# Reading a Helical Interface on a DUF6841 Domain Protein

## The target and its site

The target is a DUF6841 domain-containing protein from Pseudomonadota, and the sequence here may be one domain of it. The binder is a small helical protein of 89 residues.

Target sequence: MATLQRLWSAVGILCFAGVVVADDEQTVVQTLDAYERAWSSHDAHAVAGFYYEPAMRVGKAGPAVRATRADQEAFFDGFIKGLLGRGYERSAWEAVEVRQLDAQSALASGITVRYRADGTVLERVAVTYGLWRTTDGWKIFWSTTHPTDTVLHFR

Starting binder: DDDDDDIELLYDLYGYIQNLLDSGEVDDPDEREIYEKVAREVKEAIAKKGKKKGKDYVIQILKQALSYAEKHDSPELASFIEELLKLLQ

Computed backbone of the complex, before any changes:
Amino acid sequence: MATLQRLWSAVGILCFAGVVVADDEQTVVQTLDAYERAWSSHDAHAVAGFYYEPAMRVGKAGPAVRATRADQEAFFDGFIKGLLGRGYERSAWEAVEVRQLDAQSALASGITVRYRADGTVLERVAVTYGLWRTTDGWKIFWSTTHPTDTVLHFR
Amino acid sequence: DDDDDDIELLYDLYGYIQNLLDSGEVDDPDEREIYEKVAREVKEAIAKKGKKKGKDYVIQILKQALSYAEKHDSPELASFIEELLKLLQ
């Protein structure tokens, strides 16, 4: 009996399963990496491009809907001006977890760290997103910022 | 001509305030209430904005917010609103 042939088959099966799962969630991760780069470029237009029309954001003053990317761009322009006045230079993901719910929808939750030009930490913020898959990629349709001790972990 | 840019100034102010409120940068309770009140009024103004007649309305909202910020010793908020008003003349 060919024992080496059977060991080969078991290894092959495991590899195939892992590849299929990673492809869809990897596209959400790639979207979040590109989104962070848009923030670090201080580009409100690019940031707004990651949003669905319409999208809701929950902040300290409560939920607000912006119907268009032009409205989002204007909002993020003001938001980025506030950040720049506080010494913001760039940000990076400290942690981010993604859970794809189906072919069209995903959740993400993570901690972004905002840095000053000298590399000191400006702030750490948890964010949680609902994303919808469009022909132009994954778009955020719902977002909230919140304390880091409430960041979500998907199991 | 078309005043699509005018509503964007209200969104710009709203985004500025949201960053400062989210960050905890405005931590004095009395000053936080000023920022929160302006944010609520701007949010309501955005929801009520009429179509092509928004410029005079936007100027009215910004001037009211400016007067409130000046009256309540919020000079950074007031300075930001003054810059927005300069864009409308």

The site centers on a target helix running from Ala70 to Arg86. Beside it lie a loop, Gly59 to Gly62, and strand residues including Arg57, Arg66 and Arg116. The surface mixes small residues (Ala70, Ala74, Gly78, Gly82), aromatic rings (Phe75, Phe79) and charges of both signs. The binder meets it mainly with its helix 1.

Every structure and every outcome below is computed; no affinity has been measured. The best design so far is called the incumbent, and at the outset that is the starting binder. Each new design changes the incumbent, and all changes are in the binder.

## The far end of helix 1

The first design carries Asn19→Gln/Asp22→Asn. Its predicted binding is far weaker than the incumbent's, so the starting binder stays. In the incumbent, Asn19 sits against the target's Phe79, Gly82 and Leu83, and hydrogen-bonds to Arg86 and the backbone of Leu83. Asp22 forms a salt bridge with the target's Arg57. The model finds no reliable placement for the new design, so its contacts cannot be read. Losing Asp22's charge beside Arg57 probably hurts, but the longer side chain at 19 may matter as well.

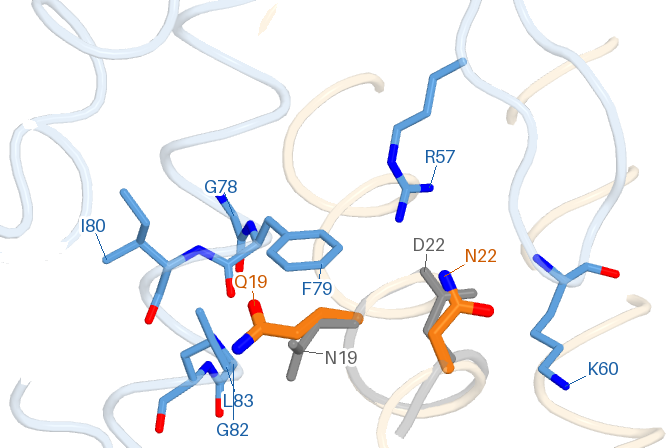
Close-up of Asn19→Gln/Asp22→Asn, with the old side chains in gray, the new ones in orange and target residues, including Arg57, Phe79 and Leu83, in blue. Throughout, dashed lines are the polar contacts of just the one model drawn; a bond that most other predictions lack is treated as absent in the text.

## Helix 3 and the loop after helix 1

The next design has one change, Gln64→Asn, in helix 3. It is superior by the score and becomes the incumbent. Neither the old nor the new side chain makes a steady contact with the target, so the contacts do not explain the gain.

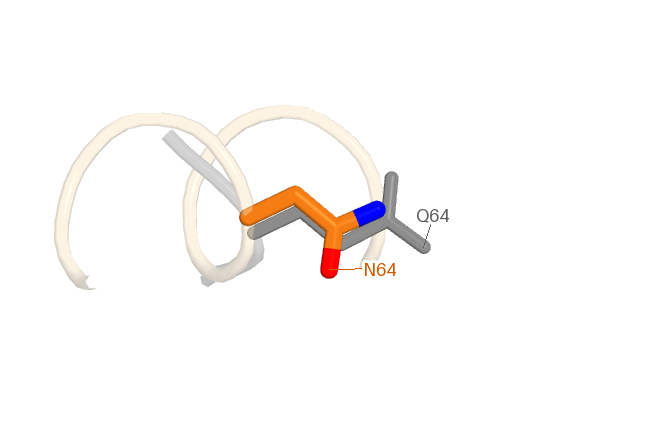
Close-up of Gln64→Asn in helix 3, where no target residue is close enough to be drawn.

Glu25→Asp/Val42→Ile follows, and it scores level with the incumbent, which is kept. Glu25, in the loop after helix 1, lies against the target's Arg86 and forms a salt bridge with it; Asp25 does both too. Position 42, in helix 2, has no steady target contact before or after. Keeping the negative charge next to Arg86 probably explains why so little shifts.

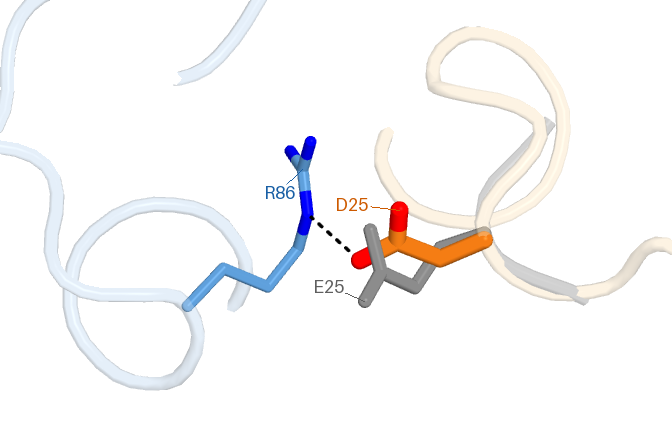
Close-up of Glu25→Asp beside the target's Arg86.

## Where helix 1 crosses the target helix

The next design pairs Gly15→Ala with Asn19→Asp. It scores far below the incumbent, which stays. Gly15 only grazes the target's Phe75, Gly78 and Phe79, while Asn19 holds the Phe79, Gly82, Leu83 and Arg86 contacts described above. The new design has no dependable pose. Asp19 is close to asparagine in size but adds a negative charge, and Ala15 adds a little bulk; either could be at fault.

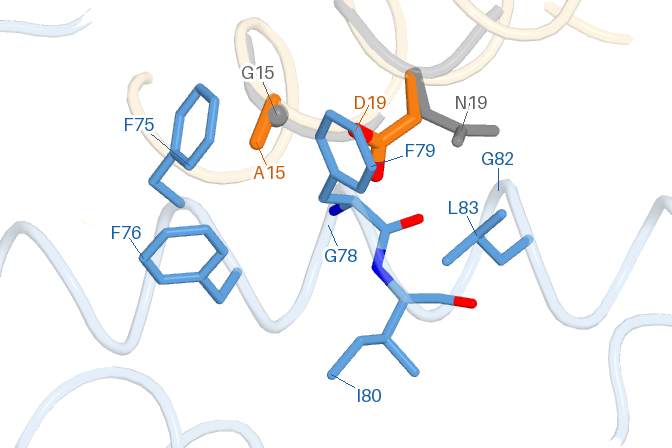
Close-up of Gly15→Ala/Asn19→Asp, with target residues including Phe75, Gly78, Phe79 and Leu83.

Asn19→Val/Glu25→Met comes next, and it is far inferior by the score, leaving the incumbent in place. Both new side chains are nonpolar. Valine cannot replace Asn19's hydrogen bonds to the target's Leu83 backbone and Arg86, and methionine cannot replace Glu25's salt bridge with Arg86. The model offers no trustworthy placement, and lost polar pairing is a likely reason, though the two changes cannot be separated.

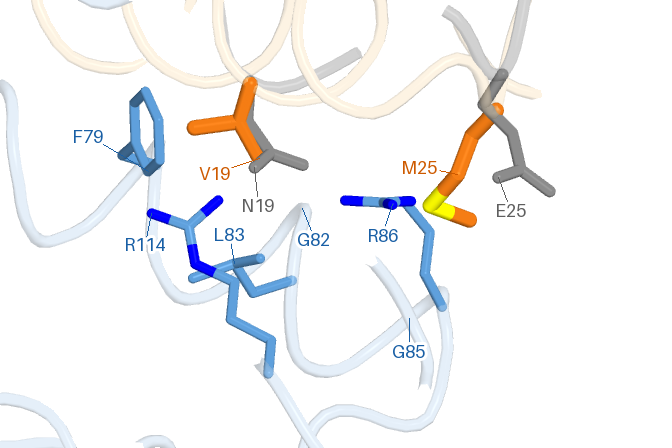
Close-up of Asn19→Val/Glu25→Met, with target residues including Phe79, Leu83 and Arg86.

Asn19→Arg/Glu25→Gln touches the same two positions. Predicted binding is again far weaker, and the incumbent is unchanged. Arg19 would bring a long, positively charged side chain toward the target's Arg86, while Gln25 gives up the negative charge that pairs with it. The pose is again unreliable. The likely trouble is too much positive charge around Arg86, but the share of each change is unknown.

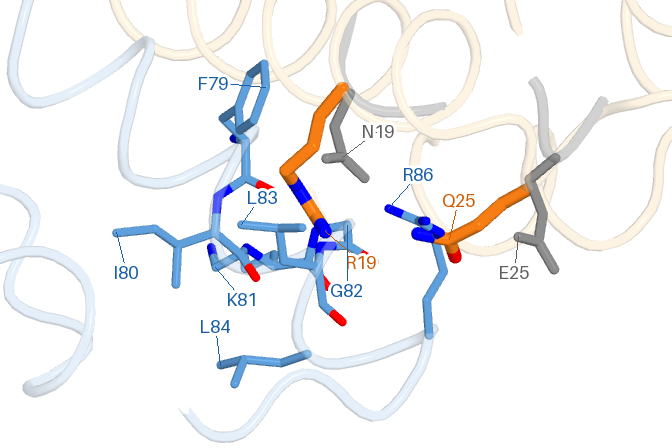
Close-up of Asn19→Arg/Glu25→Gln, with target residues including Phe79, Gly82, Leu83 and Arg86.

## The tyrosines of helix 1

Tyr16→Glu is a single change. It scores far below the incumbent, which remains. Tyr16 lies over the target's Gly78 and Gly82, two residues with almost no side chain of their own. With glutamate there, the model loses its confident placement. Because nothing else changes, the loss belongs to this position: a charged, non-aromatic side chain is probably a poor substitute for a ring over glycine.

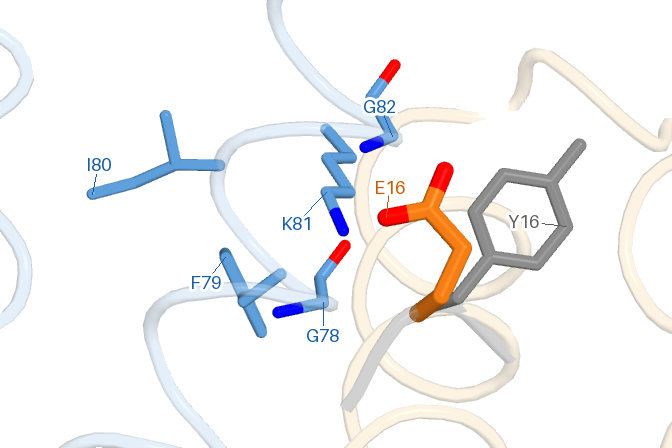
Close-up of Tyr16→Glu, with target residues including Gly78, Lys81 and Gly82.

Tyr11→Leu, one turn earlier or so on the helix, is also tested alone. It scores about level with the incumbent and is not carried forward. Leu11 still sits against the target's Arg66, Asp71 and Ala74, as Tyr11 does. Elsewhere, Gln18 gains contact with the target's Gly59 but loses its hydrogen bond to the backbone of Lys60; Leu21 drops its contact with Lys60, and Asp22 its hydrogen bond to Thr145. In this setting, leucine's nonpolar bulk seems enough to hold the same neighbors.

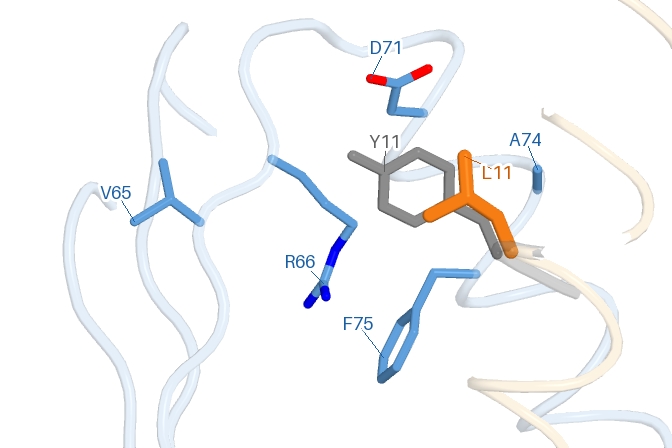
Close-up of Tyr11→Leu, with target residues including Arg66, Asp71 and Ala74.

## The edges of the contact surface

Glu25→Ser/Phe80→Leu changes the loop and helix 4 together. The design is far inferior by the score, and the incumbent stands. Glu25 pairs with the target's Arg86, and Phe80 rests on the target's Lys81. Serine has no charge and leucine no ring, so either contact may suffer, but without a confident pose neither loss can be singled out.

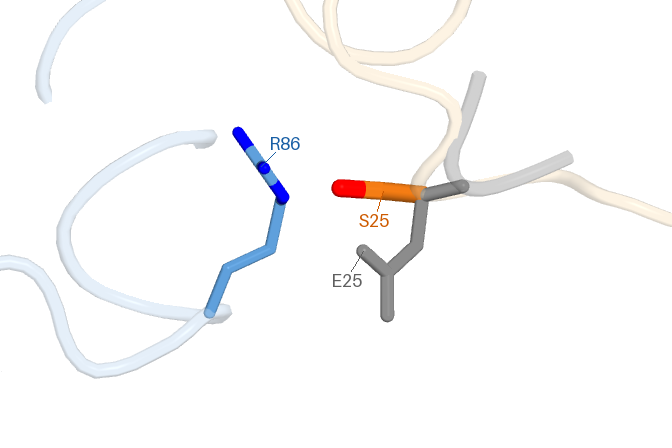
Close-up of Glu25→Ser beside the target's Arg86.

Glu8→Tyr/Arg32→Trp puts two large aromatic residues at the edges. Predicted binding is far weaker than the incumbent's, which is retained. Glu8, near the start of helix 1, sits against the target's Ala74. Arg32, in helix 2, lies near Lys60, a residue of like charge, so removing it might have been expected to help. The model cannot settle the new design on the target. Excess bulk is one possible reason, but the old contacts do not settle the matter.

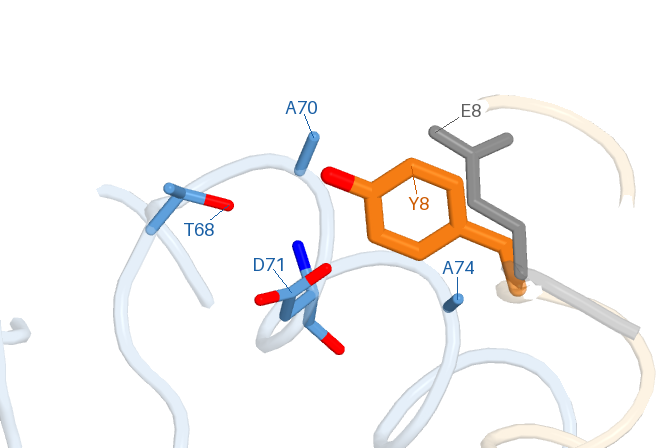
Close-up of Glu8→Tyr, with target residues Thr68, Ala70, Asp71 and Ala74.

Asp12→Arg/Asp22→Ala removes two acids from helix 1. The design scores far below the incumbent, which holds its place. Asp12 has mixed surroundings: it is uncomfortably close to the target's Asp77, yet it forms a salt bridge with Lys81 and a hydrogen bond to the backbone of Gly78. Asp22 pairs with Arg57 and hydrogen-bonds to Thr145. No usable pose emerges. Alanine leaves Arg57 without its charged partner, which may be the costlier loss, though the pair does not prove it.

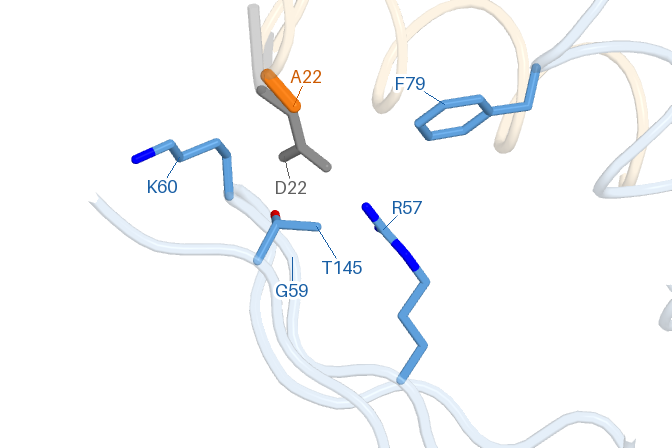
Close-up of Asp22→Ala, with target residues including Arg57, Lys60 and Thr145.

## Gly15, and the lysine of helix 2

Tyr11→Leu/Gly15→Ile adds a second change to one already seen. The design is far inferior by the score, and the incumbent does not move. Tyr11→Leu alone came out level against this same incumbent, so the added isoleucine is the likely culprit. Gly15 just brushes the target's Phe75, Gly78 and Phe79, and a branched side chain there probably crowds the two helices. The model gives no firm placement.

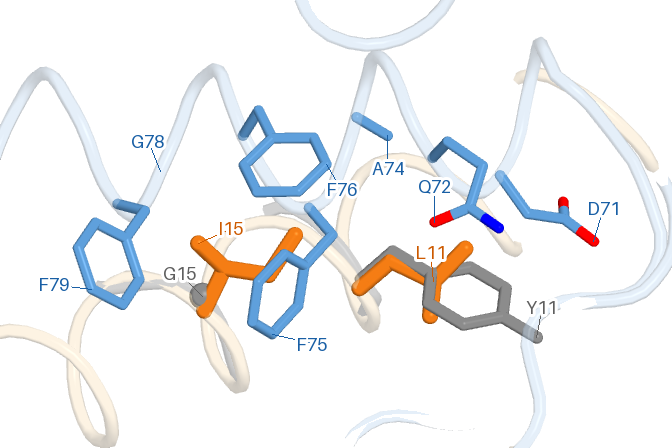
Close-up of Tyr11→Leu/Gly15→Ile, with target residues including Asp71, Ala74, Phe75 and Phe79.

Lys43→Arg/Phe80→Trp enlarges two side chains that already touch the target. It is plainly inferior by the score, and the incumbent stays. Arg43 keeps Lys43's hydrogen bonds to the backbone of the target's Ala61 and Pro63 and adds contact with Ala64; Trp80 still rests on Lys81. What disappears is the salt bridge between Asp12 and the target's Lys81. That loss may explain the drop, but which change causes it is unclear.

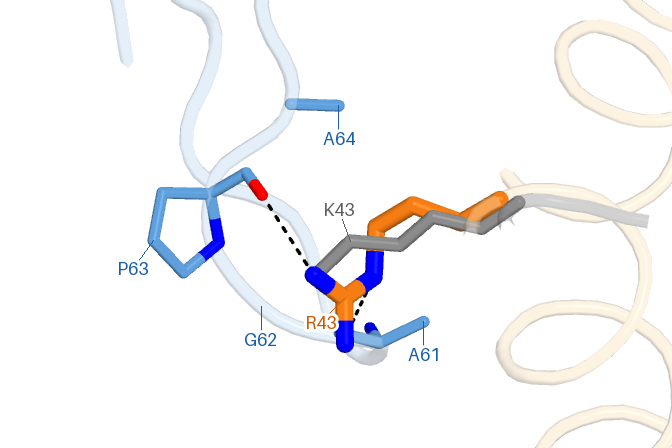
Close-up of Lys43→Arg, with target residues Ala61, Gly62, Pro63 and Ala64.

## The loop facing Arg86

Glu25→Arg is tested alone. Predicted binding is far weaker, and the incumbent is kept. Glu25's salt bridge with the target's Arg86 gives way to a side chain of the same charge as Arg86, and the pose is no longer credible. Repulsion between the two arginines is the likely reason.

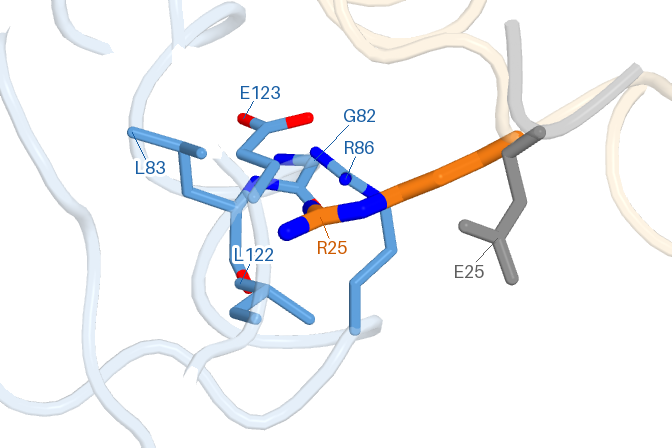
Close-up of Glu25→Arg, with target residues including Leu83, Arg86 and Glu123.

Ile7→Phe/Gly24→Pro comes next. It is superior by the score and becomes the incumbent, carrying both changes forward with Asn64. Phe7 makes no steady target contact, and Pro24 only skims the target's Arg86 and Glu123. The larger shifts are nearby: Ser23 gains a hydrogen bond to Arg86, Glu25 trades its Arg86 salt bridge for one with Arg116, and Lys49 forms a salt bridge with Asp71. This richer charge pairing may account for the gain, which cannot be divided between the two changes.

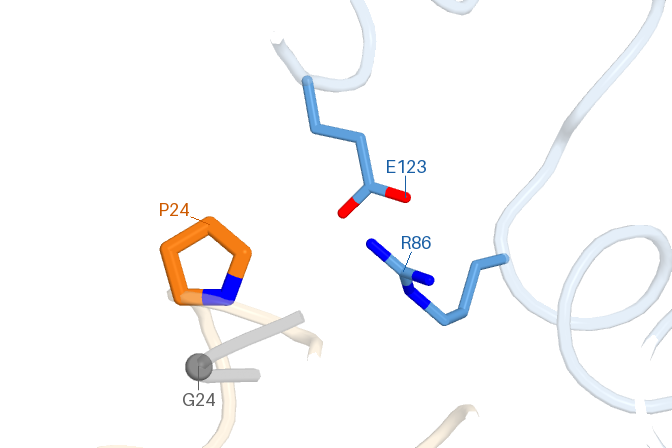
Close-up of Gly24→Pro, with target residues Arg86 and Glu123.

## The near end of helix 1

Glu8→Leu/Asp12→Arg changes two acids near the start of the helix. Predicted binding is stronger, and this design becomes the incumbent. Leu8 covers the target's Ala70 and Ala74, where Glu8 met only Ala74. Arg12 gives up Asp12's links to Lys81 and the Gly78 backbone, but it forms a salt bridge with Asp77, the residue Asp12 sat too close to. Better matching of each side chain to its neighbors is the likely reason, with the credit shared.

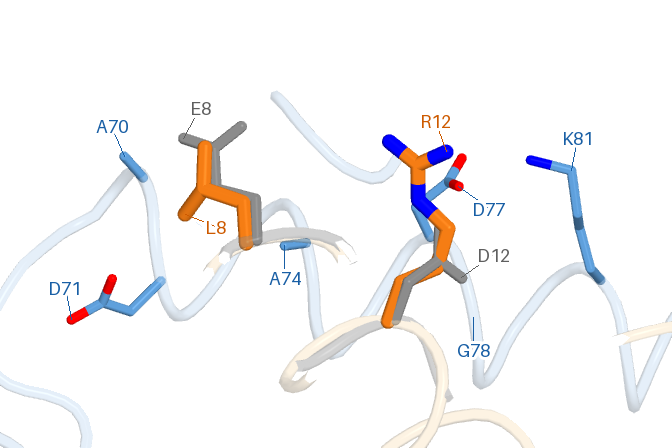
Close-up of Glu8→Leu/Asp12→Arg, with target residues including Ala70, Ala74, Asp77 and Lys81.

Tyr11→Leu returns, now on this newer incumbent. The design scores far below it, and the incumbent stays. Tyr11 still sits against the target's Arg66, Asp71 and Ala74, as before. The same change was neutral earlier, yet here the confident pose is lost. Tyr11 may matter more in its new surroundings, but the contacts do not show why.

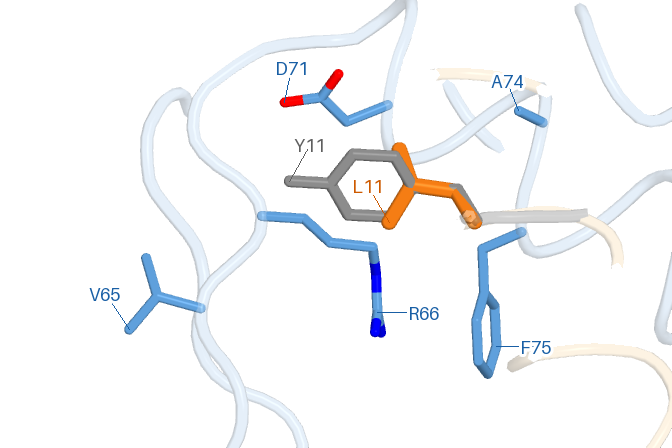
Close-up of Tyr11→Leu, with target residues including Arg66, Asp71 and Ala74.

## The final design

The best design overall is the last incumbent, which differs from the start by Gln64→Asn, Ile7→Phe, Gly24→Pro, Glu8→Leu and Asp12→Arg. It is far superior to the starting binder by the score, and its interface is predicted with confidence.

Final binder: DDDDDDFLLLYRLYGYIQNLLDSPEVDDPDEREIYEKVAREVKEAIAKKGKKKGKDYVIQILKNALSYAEKHDSPELASFIEELLKLLQ

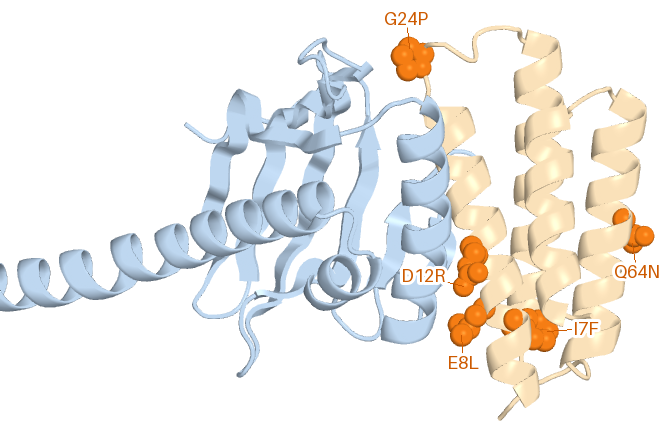
The whole final complex, with the target in pale blue, the binder in pale orange and the side chains that differ from the start as orange spheres.

## What this target wants from a binder

The predictions favor a binder whose helix 1 carries most of the interface, with each side chain matched to its neighbor.

Near the start of that helix, they favor a modest nonpolar residue at 8, over the target's Ala70 and Ala74, and a positive charge at 12, facing Asp77. This advice rests on a paired change. Arginine at 12 also appeared in a failed pair, alongside the loss of Asp22.

In the middle, an aromatic residue at 16 suits the target's Gly78 and Gly82, and glutamate does not. Tyrosine at 11 is the safer choice, since leucine was neutral in one setting and costly in another. Position 15 is best left as glycine: isoleucine looks harmful, and alanine was tried only beside a change at 19.

At the far end, asparagine at 19 fits against Phe79, Gly82 and Leu83 while also hydrogen-bonding. Glutamine, aspartate, valine and arginine all accompanied large losses, though never alone. An acid at 22 answers the target's Arg57; both uncharged replacements came in failed pairs.

In the loop, keep an acid at 25 and avoid a positive charge, which failed alone. The final design lists no steady contact for Glu25, so its role may be less direct there, while Ser23 meets Arg86. Lys43, reaching the backbone of Ala61 and Pro63, and Phe80, resting on Lys81, are reasonable to keep, as no change at either position helped.

Finally, the gain at position 64 is a reminder that a residue can matter to a prediction without touching the target, for reasons the contacts do not reveal.